Shaping a minibinder against an ArsR/SmtB family transcription factor

The starting design is a helical minibinder of 72 residues, and it has no reliably predicted way of sitting on its target, an ArsR/SmtB family transcription factor from Rhodospirillales. All structures and outcomes here reflect a prediction model's view of the interface, and none is a laboratory measurement.

Target sequence, possibly one domain of the protein: MNLVAGEVSELMRALANPHRLMLLCQLVEGEKSVGELAEALDLRQPTVSQHLALMRRDDLVRSRREGQVIRYRLGRPEVGRMMGFLYQTFCGPGAAAGPQADEAASDSKSE

Starting binder: QEEEEEEEEEEFAEILLEVARIVDEVALRRAKGLSRRRARRILRRPMYRIKRKYPNYADIIERLFEAILEFL

Structure prediction before any mutation:
């Protein structure tokens, strides 16, 4: 559908930021809270929350309330399929190295 | 080494933004009735252009366009 193609372009723009790329890679694995994402990526929670809010605007992620915690997931099913492909390309080989920008030396070739 | 990796990240971001612009153009035409088969054909020339501009990313660029074609 036409809306799907527009979501593809928004996904590409989102992925052009390393923190958002890493967040989306994490969400391919399953639903996670802001705290879980921040811990997994060694990022501050406000930074994570800001990126998630931006991606929620474009329906790249969705949230649900679980008690006092908000959990995030990939948005539309088409986003999940695209991220599955990109996961093998960017999260698979690169994900073994840890994708945080402030730890660039650890995410080079070896891990 | 570290400097080269940062440049690669910047080039990849540039590729993704360029791809996004192409998708926007095709999506607009899809909304106006362009068939999926024609959209697929139209994407080949931009794909080759980007592959020539960033030859070290040719395989990744092909995979991106294949994924995009799934959604067009």
């Amino acid at each position: 559908m036409n809306l799907v193609a527009g979501e593809v372009s928004e996904l590409m723009r989102a992925l052009a930021n390393p923190h958002r790329l890493m967040l989306l890679c994490q969400l391919v694995e399953g639903e996670k809270s802001v705290g879980e994402l921040a811990e997994a990526l060694d990022l501050r929670q406000p930074t994570v929350s800001q990126h998630l809010a931006l991606m929620r605007r474009d329906d790249l992620v969705r949230s649900r309330r679980e008690g006092q915690v908000i959990r995030y997931r990939l948005g539309r099913p088409e986003v999940g399929r695209m991220m599955g492909f990109l996961y093998q390309t960017f999260c698979g080989p690169g994900a073994a190295a840890g994708p945080q920008a402030d730890e660039a030396a650890s995410d080079s070739k070896s891990e | 080494q570290e400097e080269e990796e940062e440049e690669e990240e910047e080039e990849f971001a540039e590729i993704l933004l360029e791809v996004a612009r192409i998708v926007d153009e095709v999506a607009l035409r899809r909304a106006k009735g362009l068939s999926r088969r024609r959209a697929r054909r139209i994407l080949r020339r931009p794909m080759y252009r980007i592959k020539r501009k960033y030859p070290n990313y040719a395989d990744i660029i092909e995979r991106l366009f294949e994924a995009i074609l799934e959604f067009l």

Substitutions are always in the binder. Each mutant is made from the current lead, initially the starting design, and compared with it.

The first mutant, A31Q, ranks about the same. Position 31 lies in a loop, and exchanging its methyl group for a polar amide leaves the binder's placement uncertain. The substitution is not kept.

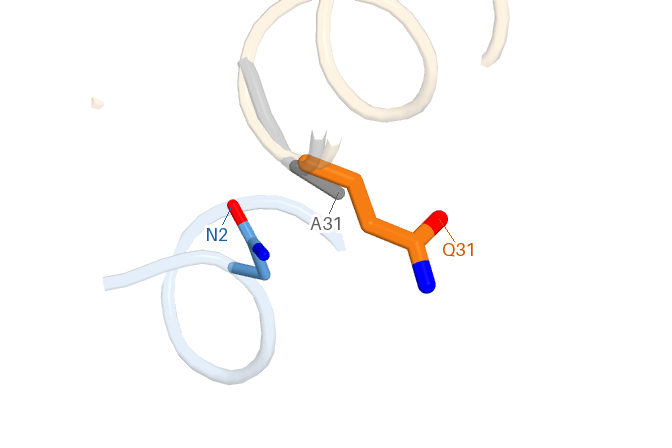
A31Q near target N2, with the old side chain in gray, the new one in orange and target residues in blue. Dashes in these pictures mark polar contacts in a single prediction; the text counts only contacts that most of the models share.

With D24Y, predicted binding is reduced. A small acid in helix 1 becomes a large, neutral aromatic residue, but neither version docks reliably, so contacts cannot explain the decline. D24 stays.

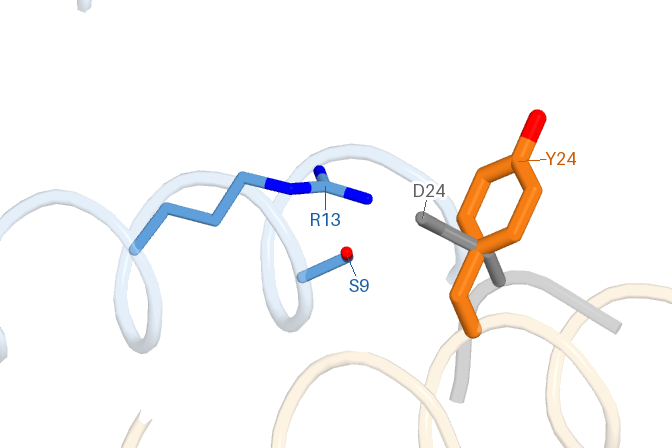
D24Y with target S9 and R13.

V19K+D24Q ranks worse and is set aside. It puts a charge in place of a hydrophobic side chain in helix 1 and removes the acid at 24. The placement is still unresolved, and either change could be responsible.

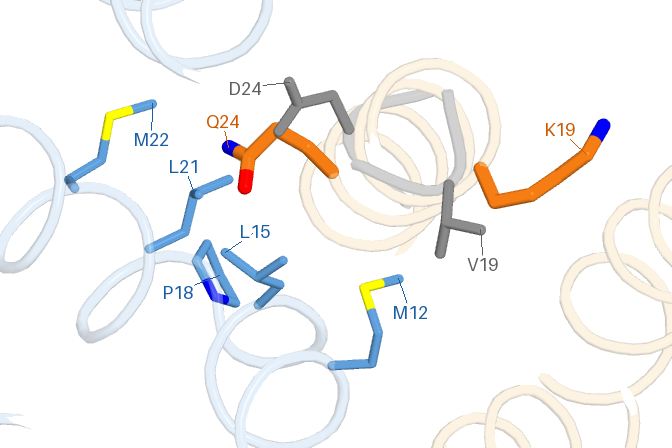
V19K+D24Q with target M12, L15, P18, L21 and M22.

In helix 3, L64M+I68W reduces predicted binding. Both positions remain hydrophobic, although tryptophan needs much more room than isoleucine. Without a dependable complex the cause is unclear, and the pair is dropped.

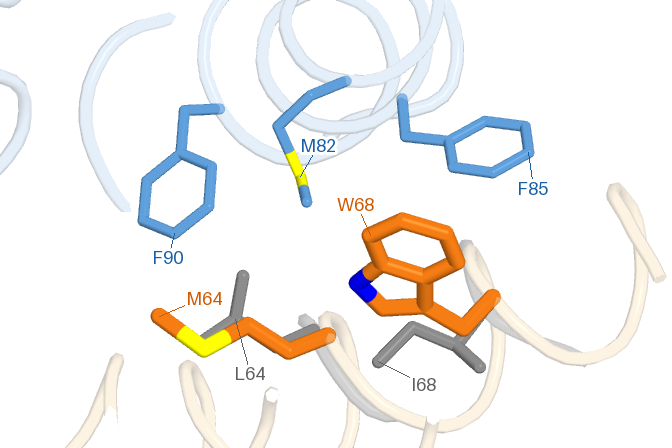
L64M+I68W with target M82, F85 and F90.

L64V leaves predicted binding unchanged. Shortening this helix 3 side chain does not settle the binder onto the target, so the starting design remains the current lead.

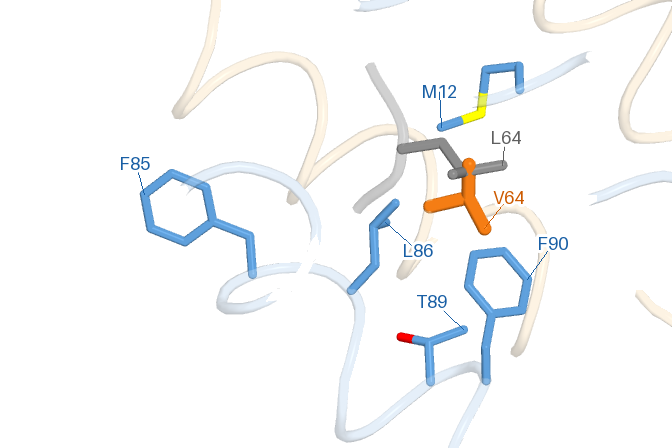
L64V with target M12, F85, L86, T89 and F90.

R30H+L72I ranks better and becomes the current lead. The binder now takes up a defined position, with I72, at its C-terminus, resting against target A5. H30, in a loop, makes no lasting contact. The hydrophobic contact of I72 may help, but the two substitutions are not tested separately and neither can claim the gain.

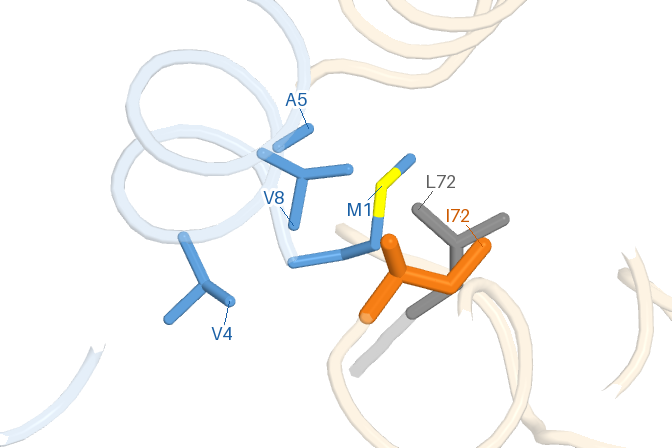
L72I with target M1, V4, A5 and V8.

The modelled interface improves with V23L, which is carried forward. In helix 1, valine touches target A5, V8 and S9, whereas leucine touches V8 and S9. Elsewhere, the backbone of binder A20 gains a hydrogen bond to target S9 and binder F71 meets target V4, while binder A67 leaves target L86. Leucine is longer and generally suits a helix better, so it may seat helix 1 more favorably against the target's N-terminal helix.

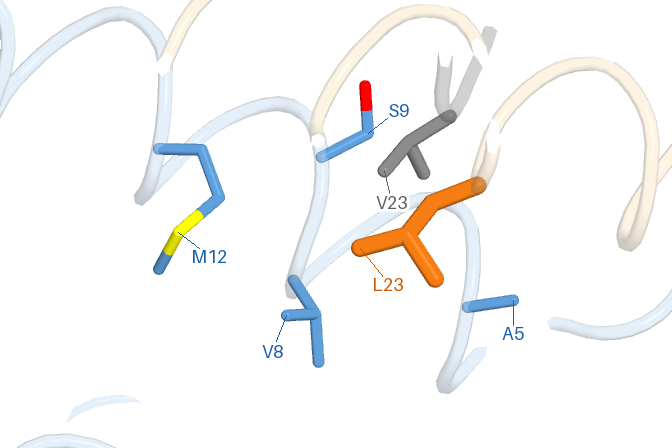
V23L with target A5, V8, S9 and M12.

E9L+A13S improves predicted binding, and both helix 1 substitutions enter the current lead. Binder E9 only grazes target P18, but L9 nestles among P18, L21, M22 and F90, a greasy patch that should suit leucine better than a carboxylate. S13 keeps alanine's contact with target A16 and adds a hydrogen bond to the backbone of target N17.

The binder also shifts. Its F12 and I60 reach target L86, its L64 trades target F90 for M82, and its F71 leaves target V4 and F85. The gain could come from either substitution or from the rearrangement they produce together.

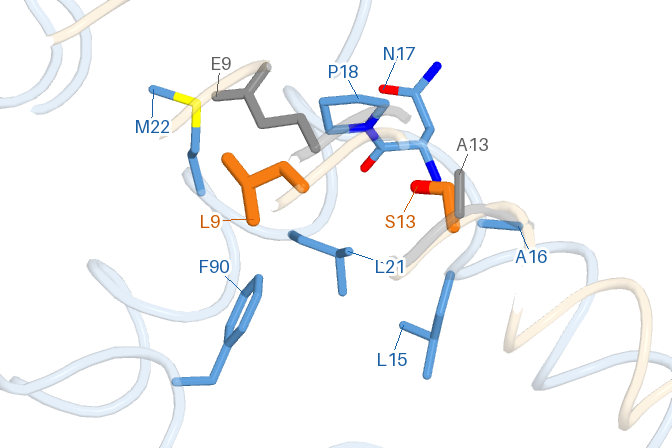
E9L+A13S with target L15, A16, N17, P18, L21, M22 and F90.

L23K+F71L ranks far worse and is discarded. In the current lead, L23 lies against target V8 and S9, and F71, in helix 3, spans target V8, L11, E78, R81 and M82. The mutant loses its defined placement altogether. A charge beside V8 and a smaller side chain at 71 could each undermine this largely hydrophobic region, but their effects cannot be separated.

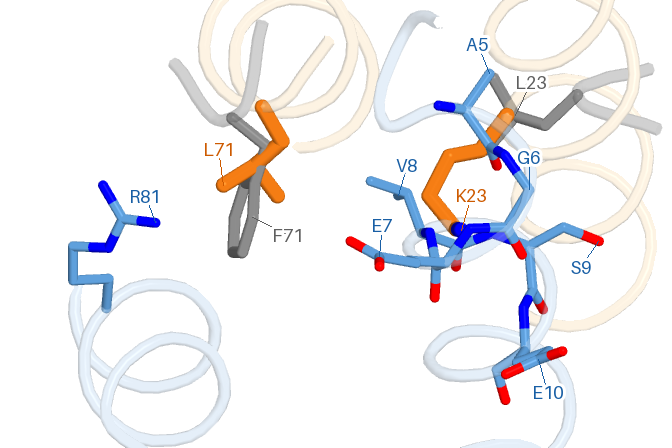
L23K+F71L with target A5, V8, S9, E10 and R81.

Predicted binding is unchanged by V19I+R63F. Isoleucine keeps valine's contact with target M12. In helix 3, R63 hydrogen bonds to target Q88 and T89, whereas F63 leans on M82 and F85. Meanwhile binder A67 loses those same partners, and binder L64 loses target M12. The new aromatic packing seems only to offset what is given up, and the pair is not kept.

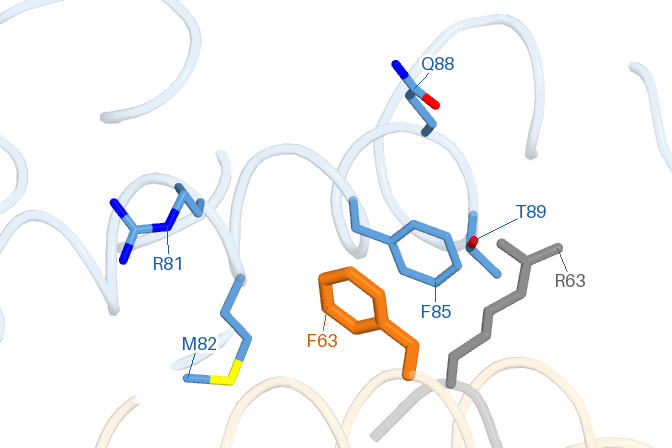
R63F with target R81, M82, F85, Q88 and T89.

A67Y+E70Y, in helix 3, also ranks about the same. Y67 retains alanine's contacts with target M82 and F85 and extends to R81. E70 merely brushes target R81 and F85, and Y70 finds no consistent partner. Binder I60 and R63 gain target F85, but binder L64 loses target M12 and binder F71 loses target R81. The added bulk appears to redistribute contacts without net benefit, so the current lead stands.

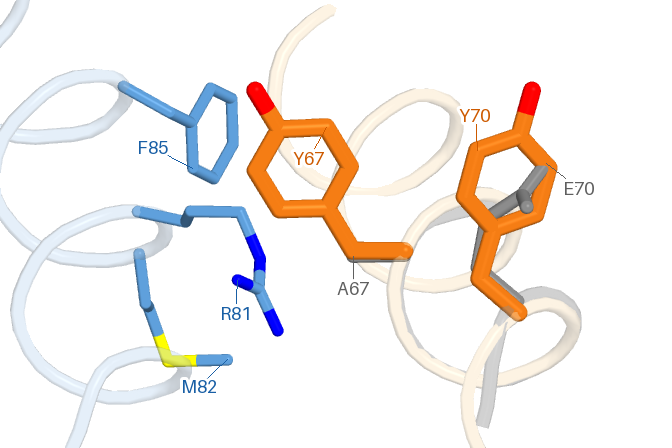
A67Y+E70Y with target R81, M82 and F85.

E70V makes no appreciable difference to the ranking and is not adopted. Glutamate's faint contact with target R81 and F85 gives way to an equally marginal one with target N2. Position 70 seems too peripheral for its charge to matter much.

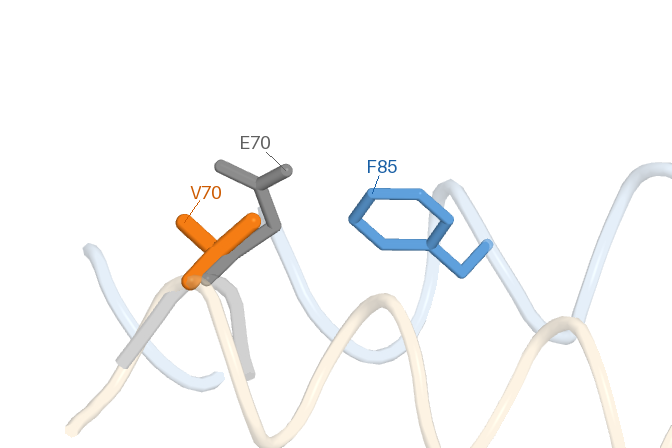
E70V with target F85.

With D24K, the modelled interface deteriorates sharply. Binder D24 hydrogen bonds to target S9 and forms a salt bridge with target R13, while lysine loses both interactions and only skims S9. Binder A20 gains target M12, but the hydrogen bond from binder S13 to the target N17 backbone disappears. Lysine brings a positive charge close to an arginine, which probably adds repulsion to the loss. A need for the acid would also fit the earlier declines with tyrosine and glutamine here. D24 is retained.

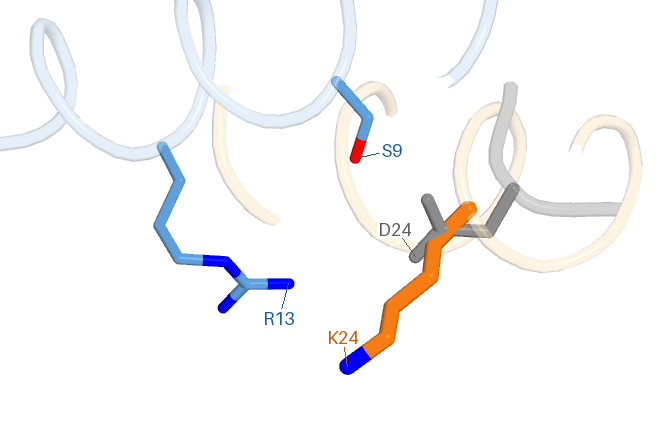
D24K with target S9 and R13.

L17E ranks worse. In helix 1, leucine lies against target R13 and A16, and glutamate keeps only A16. Binder F12 and I60 also lose target L86, and binder L64 loses target M82. An acid near R13 might look attractive, yet no salt bridge appears. The arginine has a hydrocarbon stem as well as a charged tip, and leucine presumably makes use of that stem. L17 stays.

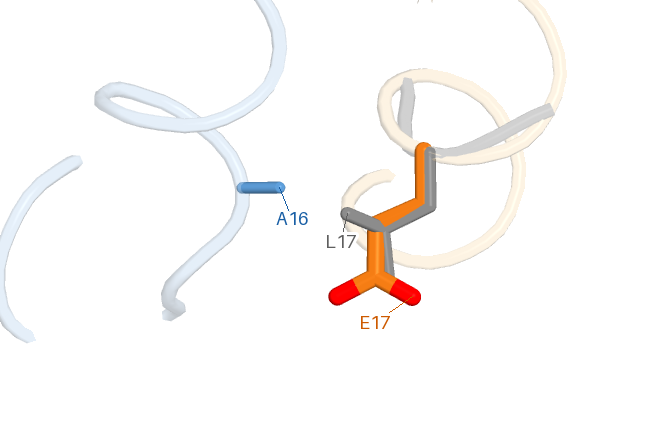
L17E with target A16.

A31Q, now made in a binder with a defined placement, again leaves predicted binding unchanged. Neither alanine nor glutamine engages the target consistently from this loop, and the substitution is left out.

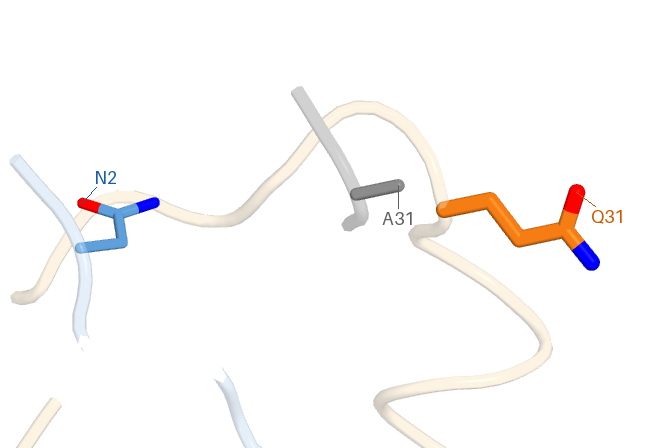
A31Q with target N2.

D24I+L64A greatly reduces predicted binding and is rejected. Isoleucine cannot reproduce the bonds of D24 to target S9 and R13, and alanine removes most of a side chain that touches target M12 and M82. The binder no longer docks reliably. The result agrees with the other replacements of D24, though L64A may contribute.

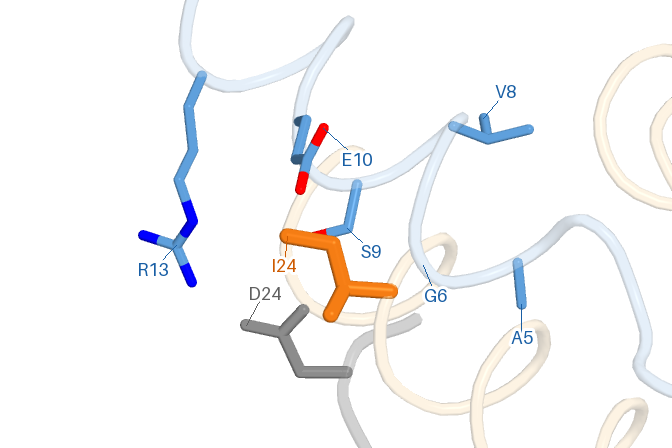
D24I with target A5, G6, V8, S9, E10 and R13.

F71M improves the modelled interface and joins the current lead. Methionine preserves the ring's contacts with target V8, L11, E78 and M82, gives up R81, and reaches L3, with which it also forms a backbone-to-backbone hydrogen bond. Binder I60 and R63 gain target F85, and binder I68 takes over from L64 at target M12. A flexible hydrophobic chain probably fits this site better than a rigid ring, allowing helix 3 to settle differently.

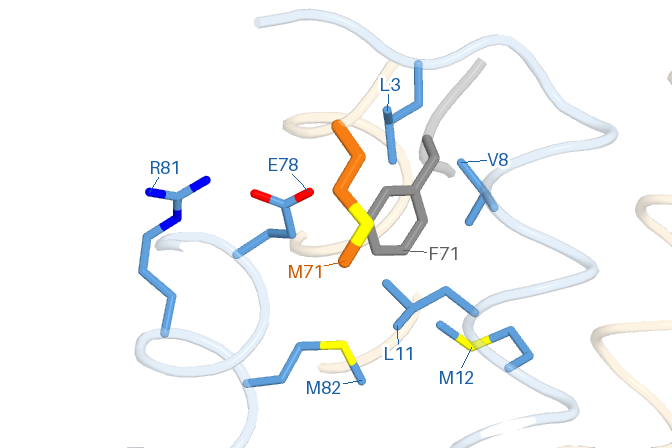
F71M with target L3, V8, L11, M12, E78, R81 and M82.

E2P+A20S ranks better, and both substitutions are kept. At the start of helix 1, E2 has no lasting partner and P2 only just reaches target M22. S20 preserves alanine's packing and backbone hydrogen bond with target S9, and turns a simple contact with target R13 into a hydrogen bond. That small hydroxyl is a plausible source of the gain, but proline is not tested alone and may also help.

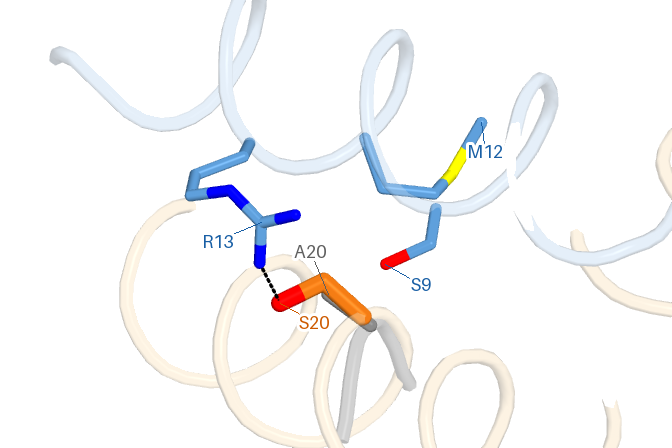
A20S with target S9, M12 and R13.

I60T reduces predicted binding. From helix 3, isoleucine covers target F85, L86, T89 and F90, while threonine holds only T89 and F90. Binder R63 loses target F85 too, and new contacts from binder L64 and A67 to target M82 do not compensate. Threonine is likely too small and polar for this hydrophobic surface, so I60 remains.

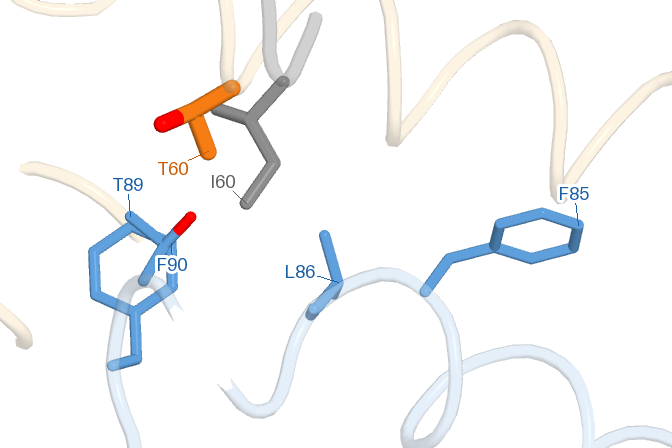
I60T with target F85, L86, T89 and F90.

The best design overall is therefore the lead carrying E2P+E9L+A13S+A20S+V23L+R30H+F71M+L72I. It ranks far better than the start and has a confidently predicted interface, formed mainly by helices 1 and 3.

Final binder: QPEEEEEELEEFSEILLEVSRILDEVALRHAKGLSRRRARRILRRPMYRIKRKYPNYADIIERLFEAILEMI

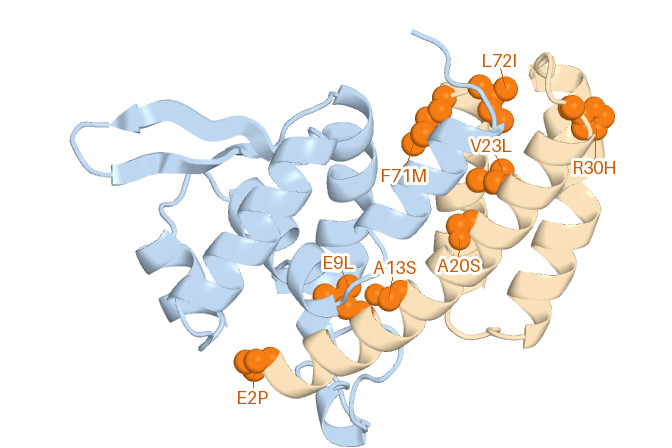
The final complex, with the target in pale blue, the binder in pale orange and side chains that differ from the start as orange spheres.

The predictions favor a binder that covers the target's hydrophobic surface with well-fitted nonpolar side chains. These include leucine at 9 against target P18, L21, M22 and F90, phenylalanine at 12 against L86 and F90, and isoleucine at 60 against F85, L86, T89 and F90. Around target V8, they favor leucine at 23 and a flexible methionine at 71, with binder I68 nearby. Leucine at 17 covers target R13 and A16.

Polar groups are favored where they find specific partners. The clearest case is aspartate at 24, paired with target S9 and R13. Serines at 13 and 20 hydrogen bond to the target N17 backbone and R13, respectively, although each arrives with a second substitution, as does L9.

The predictions argue against removing or reversing the charge at 24, placing an acid at 17, or making 60 smaller and polar. Lysine at 23 together with leucine at 71 is also strongly disfavored. Aromatic bulk at 63 and 67 brings no net predicted gain in the combinations tried, and neither do the changes at the peripheral positions 31 and 70.